# Nanobody mutations against a PTS EIIB type-4 domain

An arginine sits on a loop of the target, a PTS EIIB type-4 domain-containing protein, directly beside an aspartate. A binder at this site therefore meets opposite charges side by side.

Target sequence: MSVKNLVFTRIDDRLIHGQVMTAWIHQFPECAHIMVVDDQVSRDPFMTKMFQLLLPEGTSIETLSVEDAAPKLKEGLPKQTILLVKFPLTIQRLVDAGVDIDFVNIGGMGMSAGRQRFYKNISASPAEREILKELVSKGIKVEIRIVPANNAVSVEGLLRK

Starting nanobody: EVQLVESGGGLVQPGGSLTLSCAASGSTFGIDDMAWYRQAPGKKRELVAEIEDDGSTNYMDSVKGRFTISRDNAKNSVYLQMNSLRAEDTAVYYCAAFQRVGSLSTSFHWGQGTLVTVSS

Predicted complex (target, then binder):
């Protein structure tokens, strides 16, 4: 039912840049693979090269479109993998394609045009709030946790307010 | 179309100091985080320090207390003050900037790099 070997799913529009993602990789010492799903990033081989340079020795990375990622996720992953996306919309598209995601961490959704503050440093547009409501309604556990040291905050609880 | 140009690299003796500068030009609206990375020959590129738009900073452990990142938002510039330099700080230093112009419009930009050599 859940995706085999998917150990962590994170929304962070900074992807693997910054010290925060390094801290998350260390939380999963047996995880050797990161899957980035983004239609724009997957078409940019220089971004993939740069990601490979930033990761610890022994950690692989691939960048895929939603179209290419969905069948791989539905089949199950051959090794422990972190799924990383920029936007809630990407998670919705994967779920709509039949990927059985049961957990989402929100780590990076900064303020920008069209977004409103949602919780502390996490901002969301009206459309993004509707996506989060839909994910929760499908039984997906959605939590805000920027760094591993933070306590997780339930998005379901925030949406009821 | 953001261009990042680094300067201030060079040869310095152990224990010495250097200040690196990076200026952003072009379509700079929405620049948020700015950062310094470094890459020694044959090694991975690693985050040295980052500074958010609000001034919040983060440093890699080995440079804490020796390096200071700062920014001047009016000049779209970021700086790295490097003190008590060690041979292991020898690397090409790259400026980087994260840009968020909208909820679905984000990008990451790199400079060309400036070489820092710490040697007797």
């Amino acid at each position: 039912m859940s995706v085999k070997n998917l150990v962590f799913t994170r929304i962070d529009d900074r992807l693997i840049h910054g010290q925060v993602m390094t801290a998350w990789i260390h939380q999963f010492p047996e995880c050797a693979h990161i899957m980035v799903v983004d239609d724009q990033v997957s078409r940019d081989p220089f971004m993939t090269k740069m990601f490979q340079l930033l990761l610890p020795e022994g950690t692989s990375i691939e960048t895929l479109s939603v179209e290419d990622a969905a069948p791989k996720l539905k089949e199950g992953l051959p090794k422990q993998t972190i799924l990383l996306v920029k936007f809630p919309l990407t998670i919705q598209r994967l779920v709509d394609a039949g990927v059985d995601i049961d957990f989402v961490n929100i780590g990076g959704m900064g303020m920008s045009a069209g977004r409103q503050r949602f919780y502390k440093n996490i901002s969301a547009s009206p459309a993004e709030r509707e996506i989060l409501k839909e994910l929760v309604s499908k039984g997906i556990k959605v939590e805000i946790r920027i760094v591993p040291a933070n306590n997780a905050v339930s998005v379901e609880g925030l949406l009821r307010k | 179309e953001v261009q990042l140009v680094e300067s201030g690299g060079g040869l310095v003796q152990p224990g010495g100091s250097l200040t690196l500068s990076c200026a952003a030009s072009g379509s700079t609206f929405g620049i948020d985080d700015m950062a310094w990375y470094r890459q020694a020959p044959g090694k991975k590129r690693e985050l040295v320090a980052e500074i958010e738009d609000d001034g919040s900073t983060n440093y890699m452990d080995s440079v804490k207390g020796r390096f200071t990142i700062s920014r001047d938002n009016a000049k779209n510039s970021v700086y790295l003050q490097m003190n008590s330099l060690r041979a292991e700080d020898t690397a090409v230093y790259y400026c980087a900037a994260f840009q968020r112009v909208g909820s679905l419009s984000t990008s990451f930009h790199w400079g060309q790099g400036t070489l820092v050599t710490v040697s007797s």

Numbering runs sequentially along each chain, without an antibody scheme. The nanobody's CDR1 and CDR3 meet the charged pair, Asp13 and Arg14, while its framework lies against a target helix bearing Met50, Leu53 and Leu54.

Each round mutates the template, meaning the best design so far. All structures and outcomes are computed predictions, with no experimental test behind them.

## Round 1: Phe98Asp

Phe98Asp replaces a CDR3 ring that rests on the target's Asp13 and Arg14. Predicted affinity after this mutation is sharply reduced. No reliable pose emerges. The likely costs are the lost ring surface and a negative charge beside Asp13.

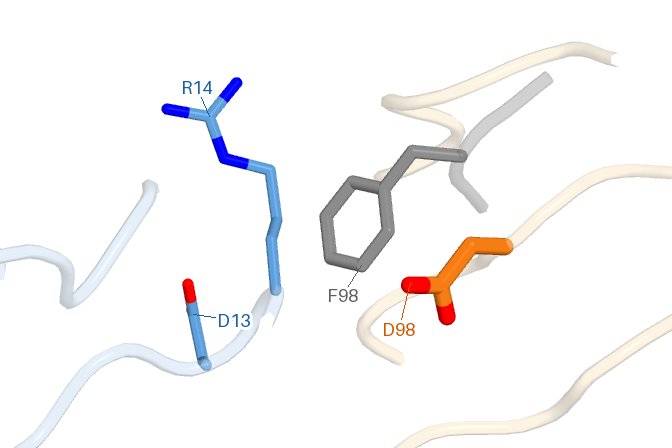
Phe98Asp beside Asp13 and Arg14, with the old side chain gray, the new one orange and target residues blue. Each close-up shows one of several predicted models, with close polar atoms joined by dashes; some don't hold up in repeat predictions, and the text doesn't count them.

## Round 2: Gly102Ser

Here Gly102Ser is examined, at a CDR3 position that grazes the target's Ser112 and Ala113. Predicted binding is enhanced, and the variant becomes the template. Serine touches the same residues just as lightly, so the contacts do not explain the gain.

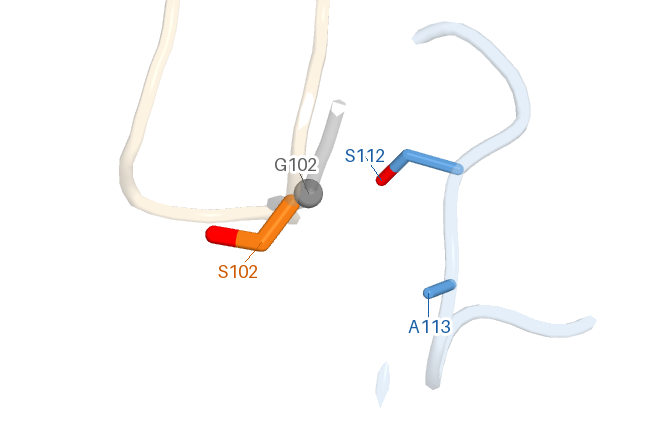
Gly102Ser near the target's Ser112 and Ala113.

## Round 3: Asp33Pro and Asn58Asp

Asp33 in CDR1 forms a salt bridge with target Arg14, and Asn58 in CDR2 brushes target Gln19. With Asp33Pro and Asn58Asp present, the binder's hold is expected to loosen.

Pro33 lies against Arg14, which now pairs with binder Glu50, and Asp58 has no steady partner. Some packing against the target's Asp13, Met50 and His17 disappears. These losses may contribute, but neither mutation can be singled out.

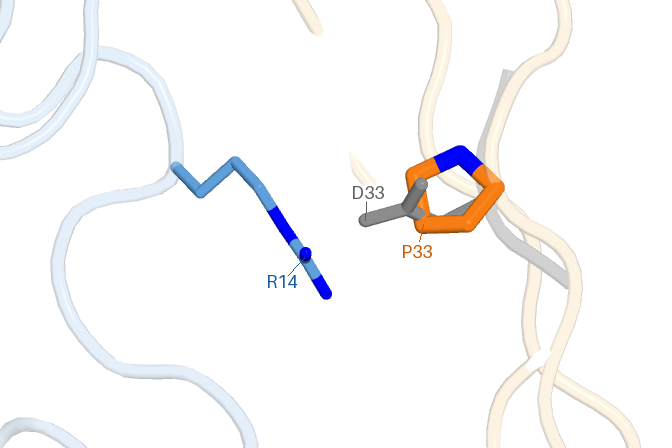
Asp33Pro beside the target's Arg14.

## Round 4: Arg100Asn and Ser105Ile

Arg100Asn and Ser105Ile both alter CDR3. Arg100 forms a salt bridge with the target's Asp13 and lies along its Gly110 and Ser112, while Ser105 skims target Phe87. Modelled affinity after the pair is greatly reduced, and the binder cannot be placed with confidence. Losing the arginine's contacts is a plausible cause, though the isoleucine's share is unknown.

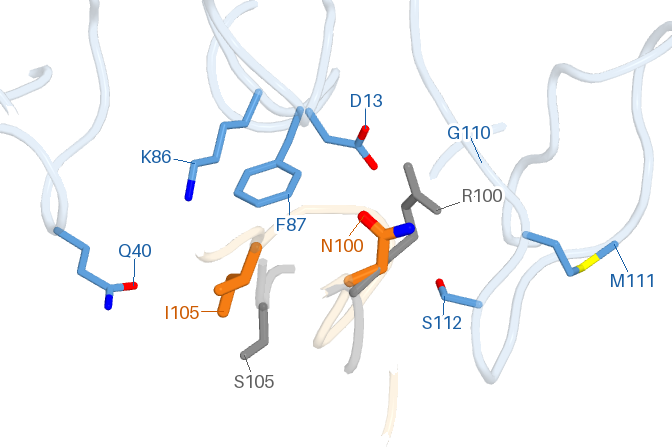
Arg100Asn and Ser105Ile laid onto the template's pose, near target residues including Asp13, Phe87, Gly110 and Ser112.

## Round 5: Arg100Ser

Here Arg100Ser is examined alone, replacing a residue that pairs with target Asp13 but also sits near the like charge of target Arg115. Predicted binding is strongly diminished, with no dependable pose. The salt bridge and packing apparently outweigh any repulsion.

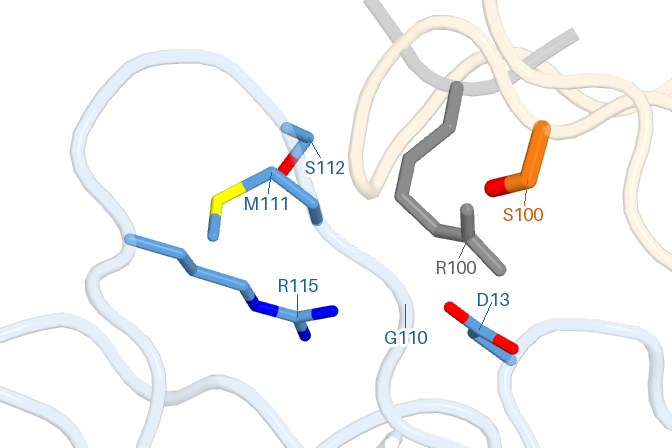
Arg100Ser with the target's Asp13, Gly110, Met111, Ser112 and Arg115.

## Round 6: Arg100Leu

Arg100Leu puts a hydrophobic side chain where arginine reaches the target's Asp13, Gly110 and Ser112. Provided it is present, the modelled hold loosens drastically, and the pose is uncertain. Leucine offers nonpolar surface, but probably lacks the reach as well as the charge to replace arginine.

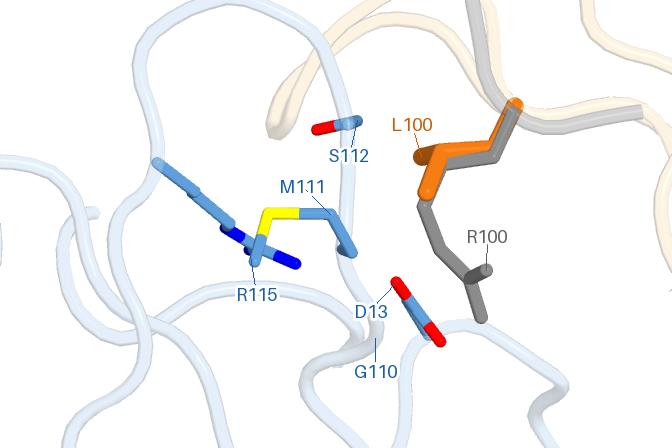
Arg100Leu laid onto the template's pose, near the target's Asp13, Gly110 and Ser112.

## Round 7: Arg100Leu and Ser103Asn

Arg100Leu, at the partner of target Asp13, now comes with Ser103Asn. Ser103 in CDR3 makes backbone hydrogen bonds to the target's Ser112 and Arg115 and leans on the latter. Computed affinity after both mutations is much reduced. No credible pose appears, so the asparagine evidently does not rescue the leucine.

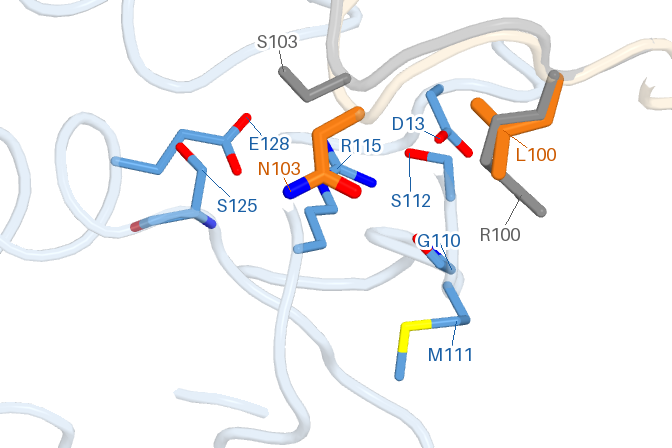
Arg100Leu and Ser103Asn laid onto the template's pose, near target residues including Asp13, Ser112 and Arg115.

## Round 8: Thr106Met

Here Thr106Met is examined. This CDR3 threonine nestles against target Asp13 and hydrogen-bonds to its backbone and to target Lys86. Predicted binding is severely diminished, leaving the pose unresolved. Methionine is longer and has no hydroxyl, which probably suits this polar spot poorly.

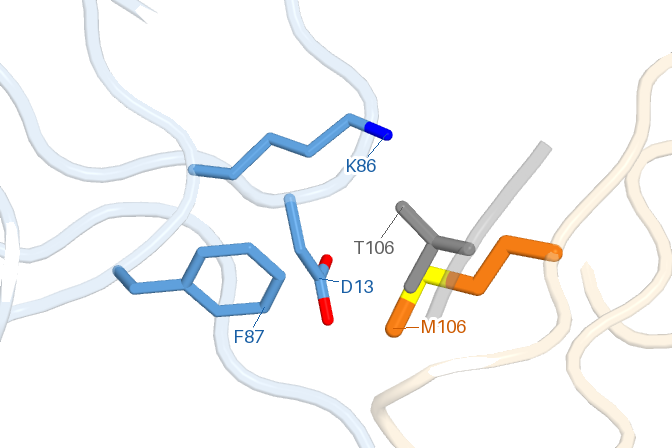
Thr106Met among the target's Asp13, Lys86 and Phe87.

## Round 9: Phe98Glu

Phe98Glu exchanges the ring covering the target's Asp13 and Arg14 for a flexible acid. With it in place, the hold is expected to loosen greatly. There is no trustworthy pose. Glutamate reaches farther than aspartate, but presumably neither acid can replace the ring's packing or sit comfortably by Asp13.

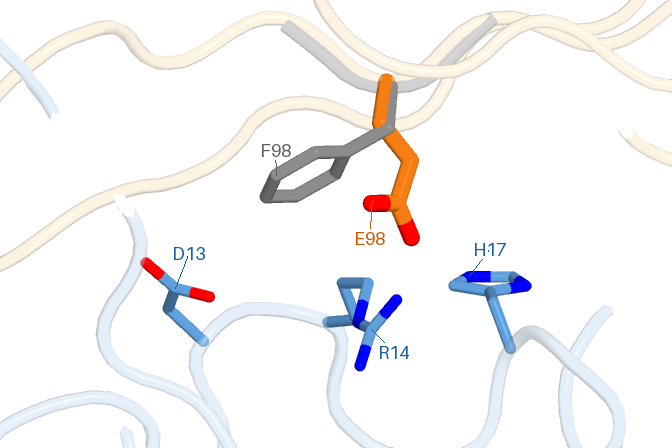
Phe98Glu laid onto the template's pose, beside the target's Asp13, Arg14 and His17.

## Round 10: Phe108Trp

Phe108Trp enlarges a CDR3 ring that touches target His17. Predicted affinity after the mutation is greatly improved, and it joins Ser102 in the template.

Trp108 keeps the His17 contact, extends to the target's Arg14 and Phe51, and hydrogen-bonds to the Arg14 backbone. The indole's broader face and NH donor likely outweigh the losses elsewhere: binder Arg45 leaves target Met50, and binder Thr106 gives up a hydrogen bond to target Lys86.

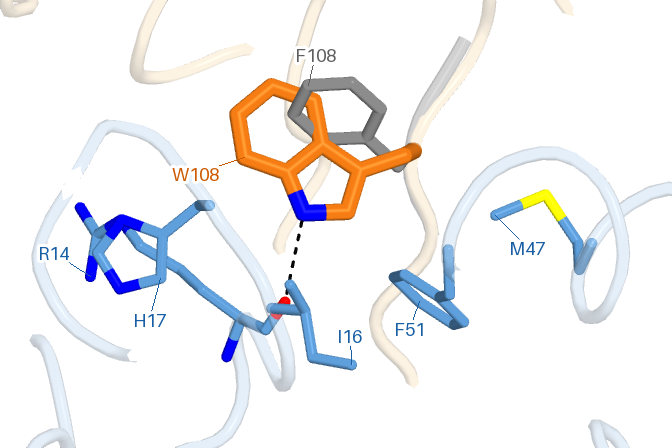
Phe108Trp among the target's Arg14, Ile16, His17, Met47 and Phe51.

## Round 11: Asp32Thr and Asp33Gln

Here Asp32Thr and Asp33Gln are examined together, replacing CDR1 acids that each form a salt bridge with target Arg14. Modelled binding is enhanced, and both are carried forward.

Thr32 only grazes Arg14, while Gln33 lies against it and forms a hydrogen bond. The binder's Glu52 takes up a salt bridge with Arg14, and its Thr106 regains the bond to target Lys86. This arrangement may suit the arginine better than adjacent acids do, though the credit cannot be divided between the mutations.

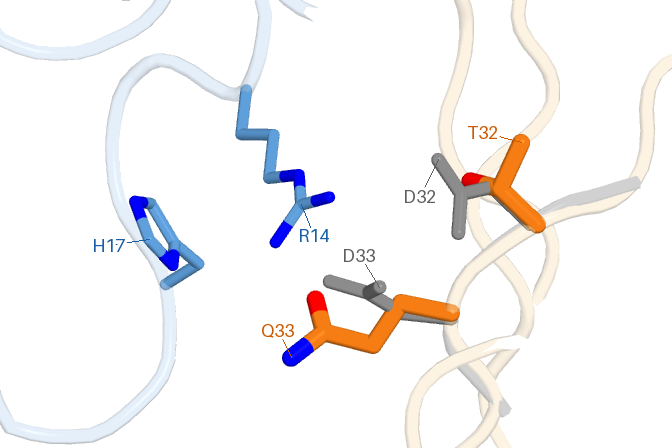
Asp32Thr and Asp33Gln near the target's Arg14 and His17.

## Round 12: Arg100Ser

Arg100Ser is applied to the updated template, where arginine still meets the target's Asp13, Gly110 and Ser112. Provided serine is present, the predicted hold loosens.

Ser100 just reaches Ser112. Binder Thr106 no longer rests on Asp13, although binder Trp108 picks up target Met47. The penalty is milder than in round 5, perhaps because the intervening mutations help support the pose.

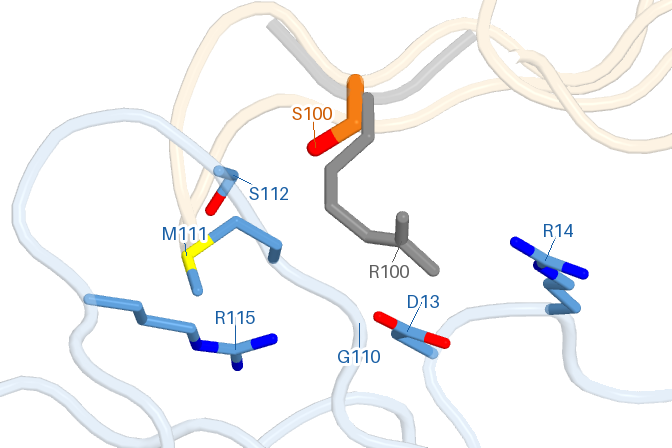
Arg100Ser with target residues including Asp13, Arg14, Gly110 and Ser112.

## Round 13: Glu52Arg and Leu104Trp

Glu52Arg reverses the CDR2 charge paired with target Arg14, and Leu104Trp enlarges a CDR3 residue lying on the target's Phe87 and Leu89. Computed affinity after the pair is steeply reduced, with no convincing pose. Repulsion from Arg14, crowding by the indole, or both could be responsible.

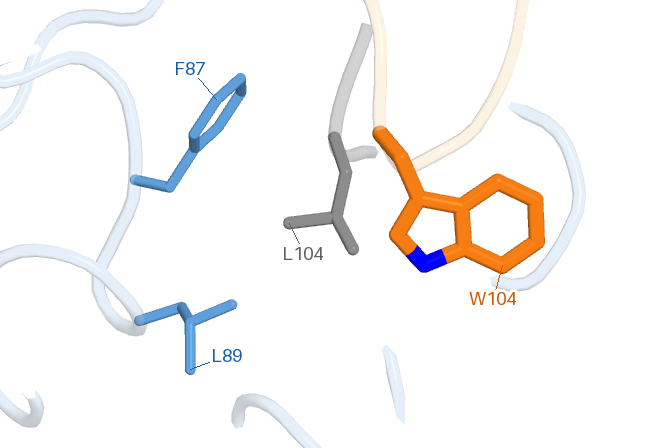
Leu104Trp laid onto the template's pose, beside the target's Phe87 and Leu89.

## Round 14: Gln33Trp

Here Gln33Trp is examined, replacing the amide that touches and hydrogen-bonds to target Arg14. Predicted binding is greatly diminished.

Trp33 contacts the target's Arg14 and His17, with its hydrogen bond going to His17. Binder Trp108 gains target Met47, but framework Tyr37 loses its bond to the backbone of target Gly18. The bulky ring may disturb more than its new contacts repay.

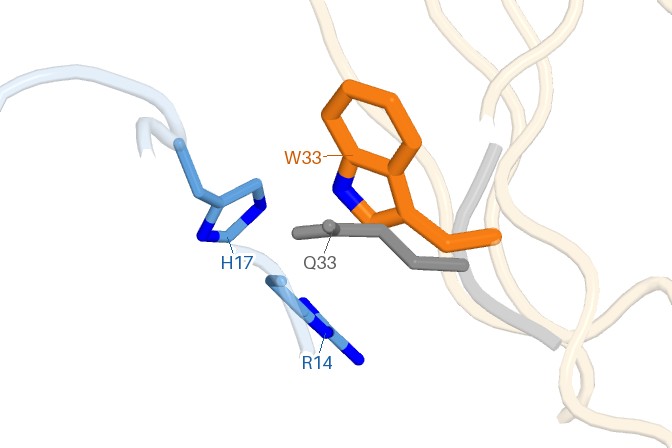
Gln33Trp beside the target's Arg14 and His17.

## Round 15: Trp108Phe

Trp108Phe restores the starting residue where the indole meets the target's Arg14, His17 and Phe51. With phenylalanine present, the hold is expected to loosen sharply.

Phe108 retains only His17. Binder Tyr37 trades its bond to target Gly18 for one to His17, binder Thr106 loses its bond to the target's Asp13 backbone, and framework Trp110 gains target Phe46. Together with round 10, this suggests that the indole's wider packing and backbone bond matter.

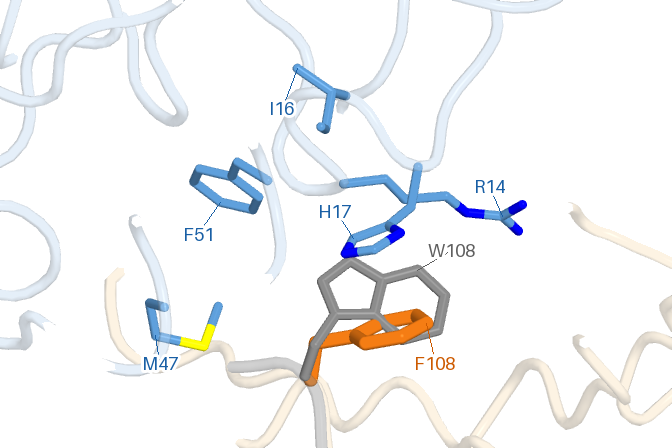
Trp108Phe among the target's Arg14, Ile16, His17, Met47 and Phe51.

## Round 16: Arg100Lys

Arg100Lys swaps one basic residue for another opposite the target's Asp13, Gly110 and Ser112. Predicted affinity after the swap is reduced.

Lys100 keeps the salt bridge and hydrogen-bonds to the backbone of target Gly110 and Met111. However, the binder's Gln33 and Thr106 lose hydrogen bonds to target Arg14 and Asp13 respectively, and its Leu104 leaves target Leu89. Charge alone seems insufficient, and arginine's flat guanidinium may help seat the surrounding interface.

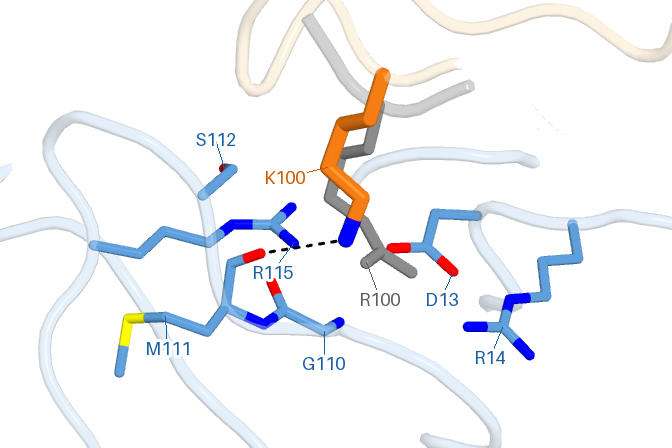
Arg100Lys with target residues including Asp13, Gly110, Met111 and Ser112.

## Round 17: Glu52Tyr and Ser103Trp

Here Glu52Tyr and Ser103Trp are examined, replacing the salt-bridge partner of target Arg14 and a serine that contacts target Ser112 and Arg115. Modelled binding is heavily diminished.

The pose shifts, and neither new ring finds a steady contact. The binder's Gln33 also stops resting on Arg14, and its Leu104 leaves target Phe87 and Leu89. Lost charge pairing or added bulk could each drive the move.

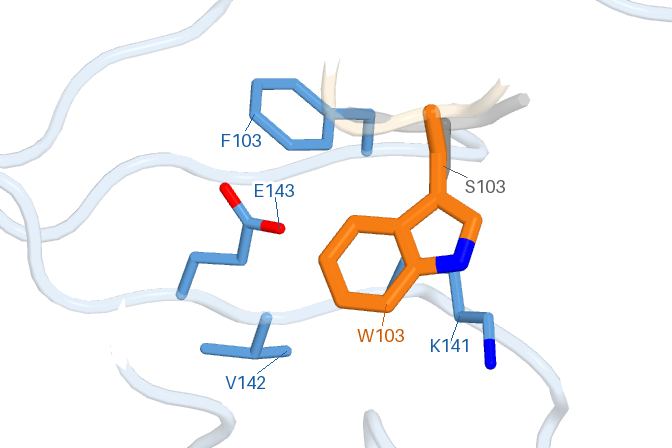
Ser103Trp with the old binder laid onto the new pose, near the target's Phe103, Lys141, Val142 and Glu143.

## Round 18: Arg100Met

Arg100Met places a long, neutral side chain where arginine pairs with target Asp13 and lines target Gly110 and Ser112. Provided it is present, the computed hold loosens.

Met100 touches these same residues but cannot form the salt bridge, which probably accounts for part of the decline. The binder also loses Gln33's hydrogen bond to target Arg14, Leu104's contact with target Leu89 and Thr106's packing against Asp13.

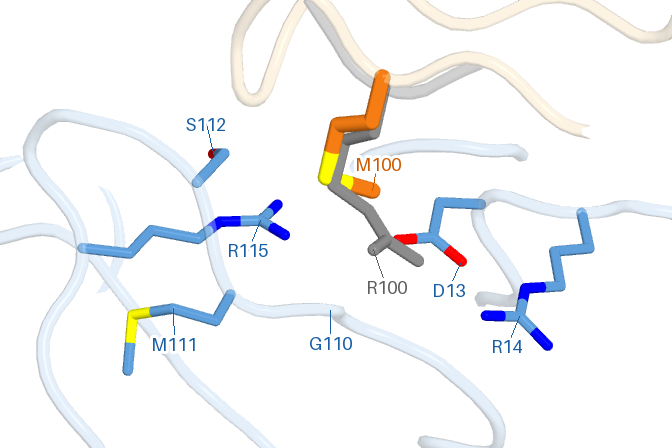
Arg100Met with target residues including Asp13, Gly110 and Ser112.

## Gly102Ser, Phe108Trp, Asp32Thr and Asp33Gln combined

The best design overall is the template from round 11, which is predicted to bind far better than the starting nanobody.

Final sequence: EVQLVESGGGLVQPGGSLTLSCAASGSTFGITQMAWYRQAPGKKRELVAEIEDDGSTNYMDSVKGRFTISRDNAKNSVYLQMNSLRAEDTAVYYCAAFQRVSSLSTSWHWGQGTLVTVSS

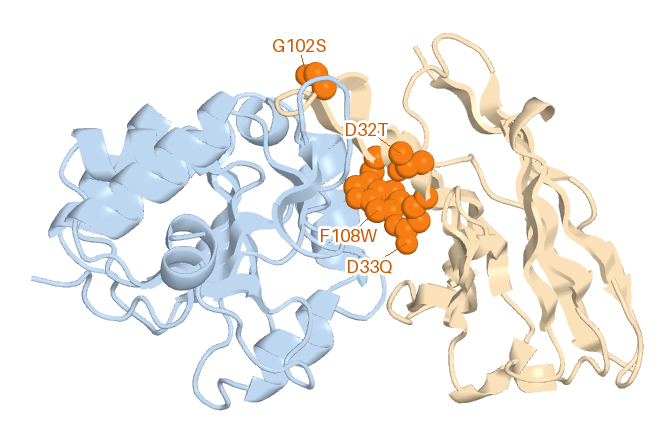
The whole final complex, with the target pale blue, the binder pale orange and side chains that differ from the start as orange spheres.

The predictions favor a binder built around the target's Asp13 and Arg14. In CDR3, that means tryptophan at 108 for broad packing and a backbone hydrogen bond, phenylalanine at 98 over the charged pair, and a small, polar threonine at 106. Position 100 favors arginine, whose combination of charge, reach and shape is unmatched by any replacement tried. Serine is preferred to glycine at 102 for reasons that remain unclear.

Around target Arg14, the favored combination is neutral Thr32 and Gln33, with Glu52 supplying the negative charge. The binder's Leu104 covers target Phe87 and Leu89. Its framework residues Tyr37, Lys44, Arg45 and Trp110 meet the target helix, although no round varies them.

The predictions disfavor acids at binder position 98, short or neutral residues at 100, methionine at 106 and tryptophan at 33. They also argue against replacing Glu52 while adding tryptophan at 103 or 104.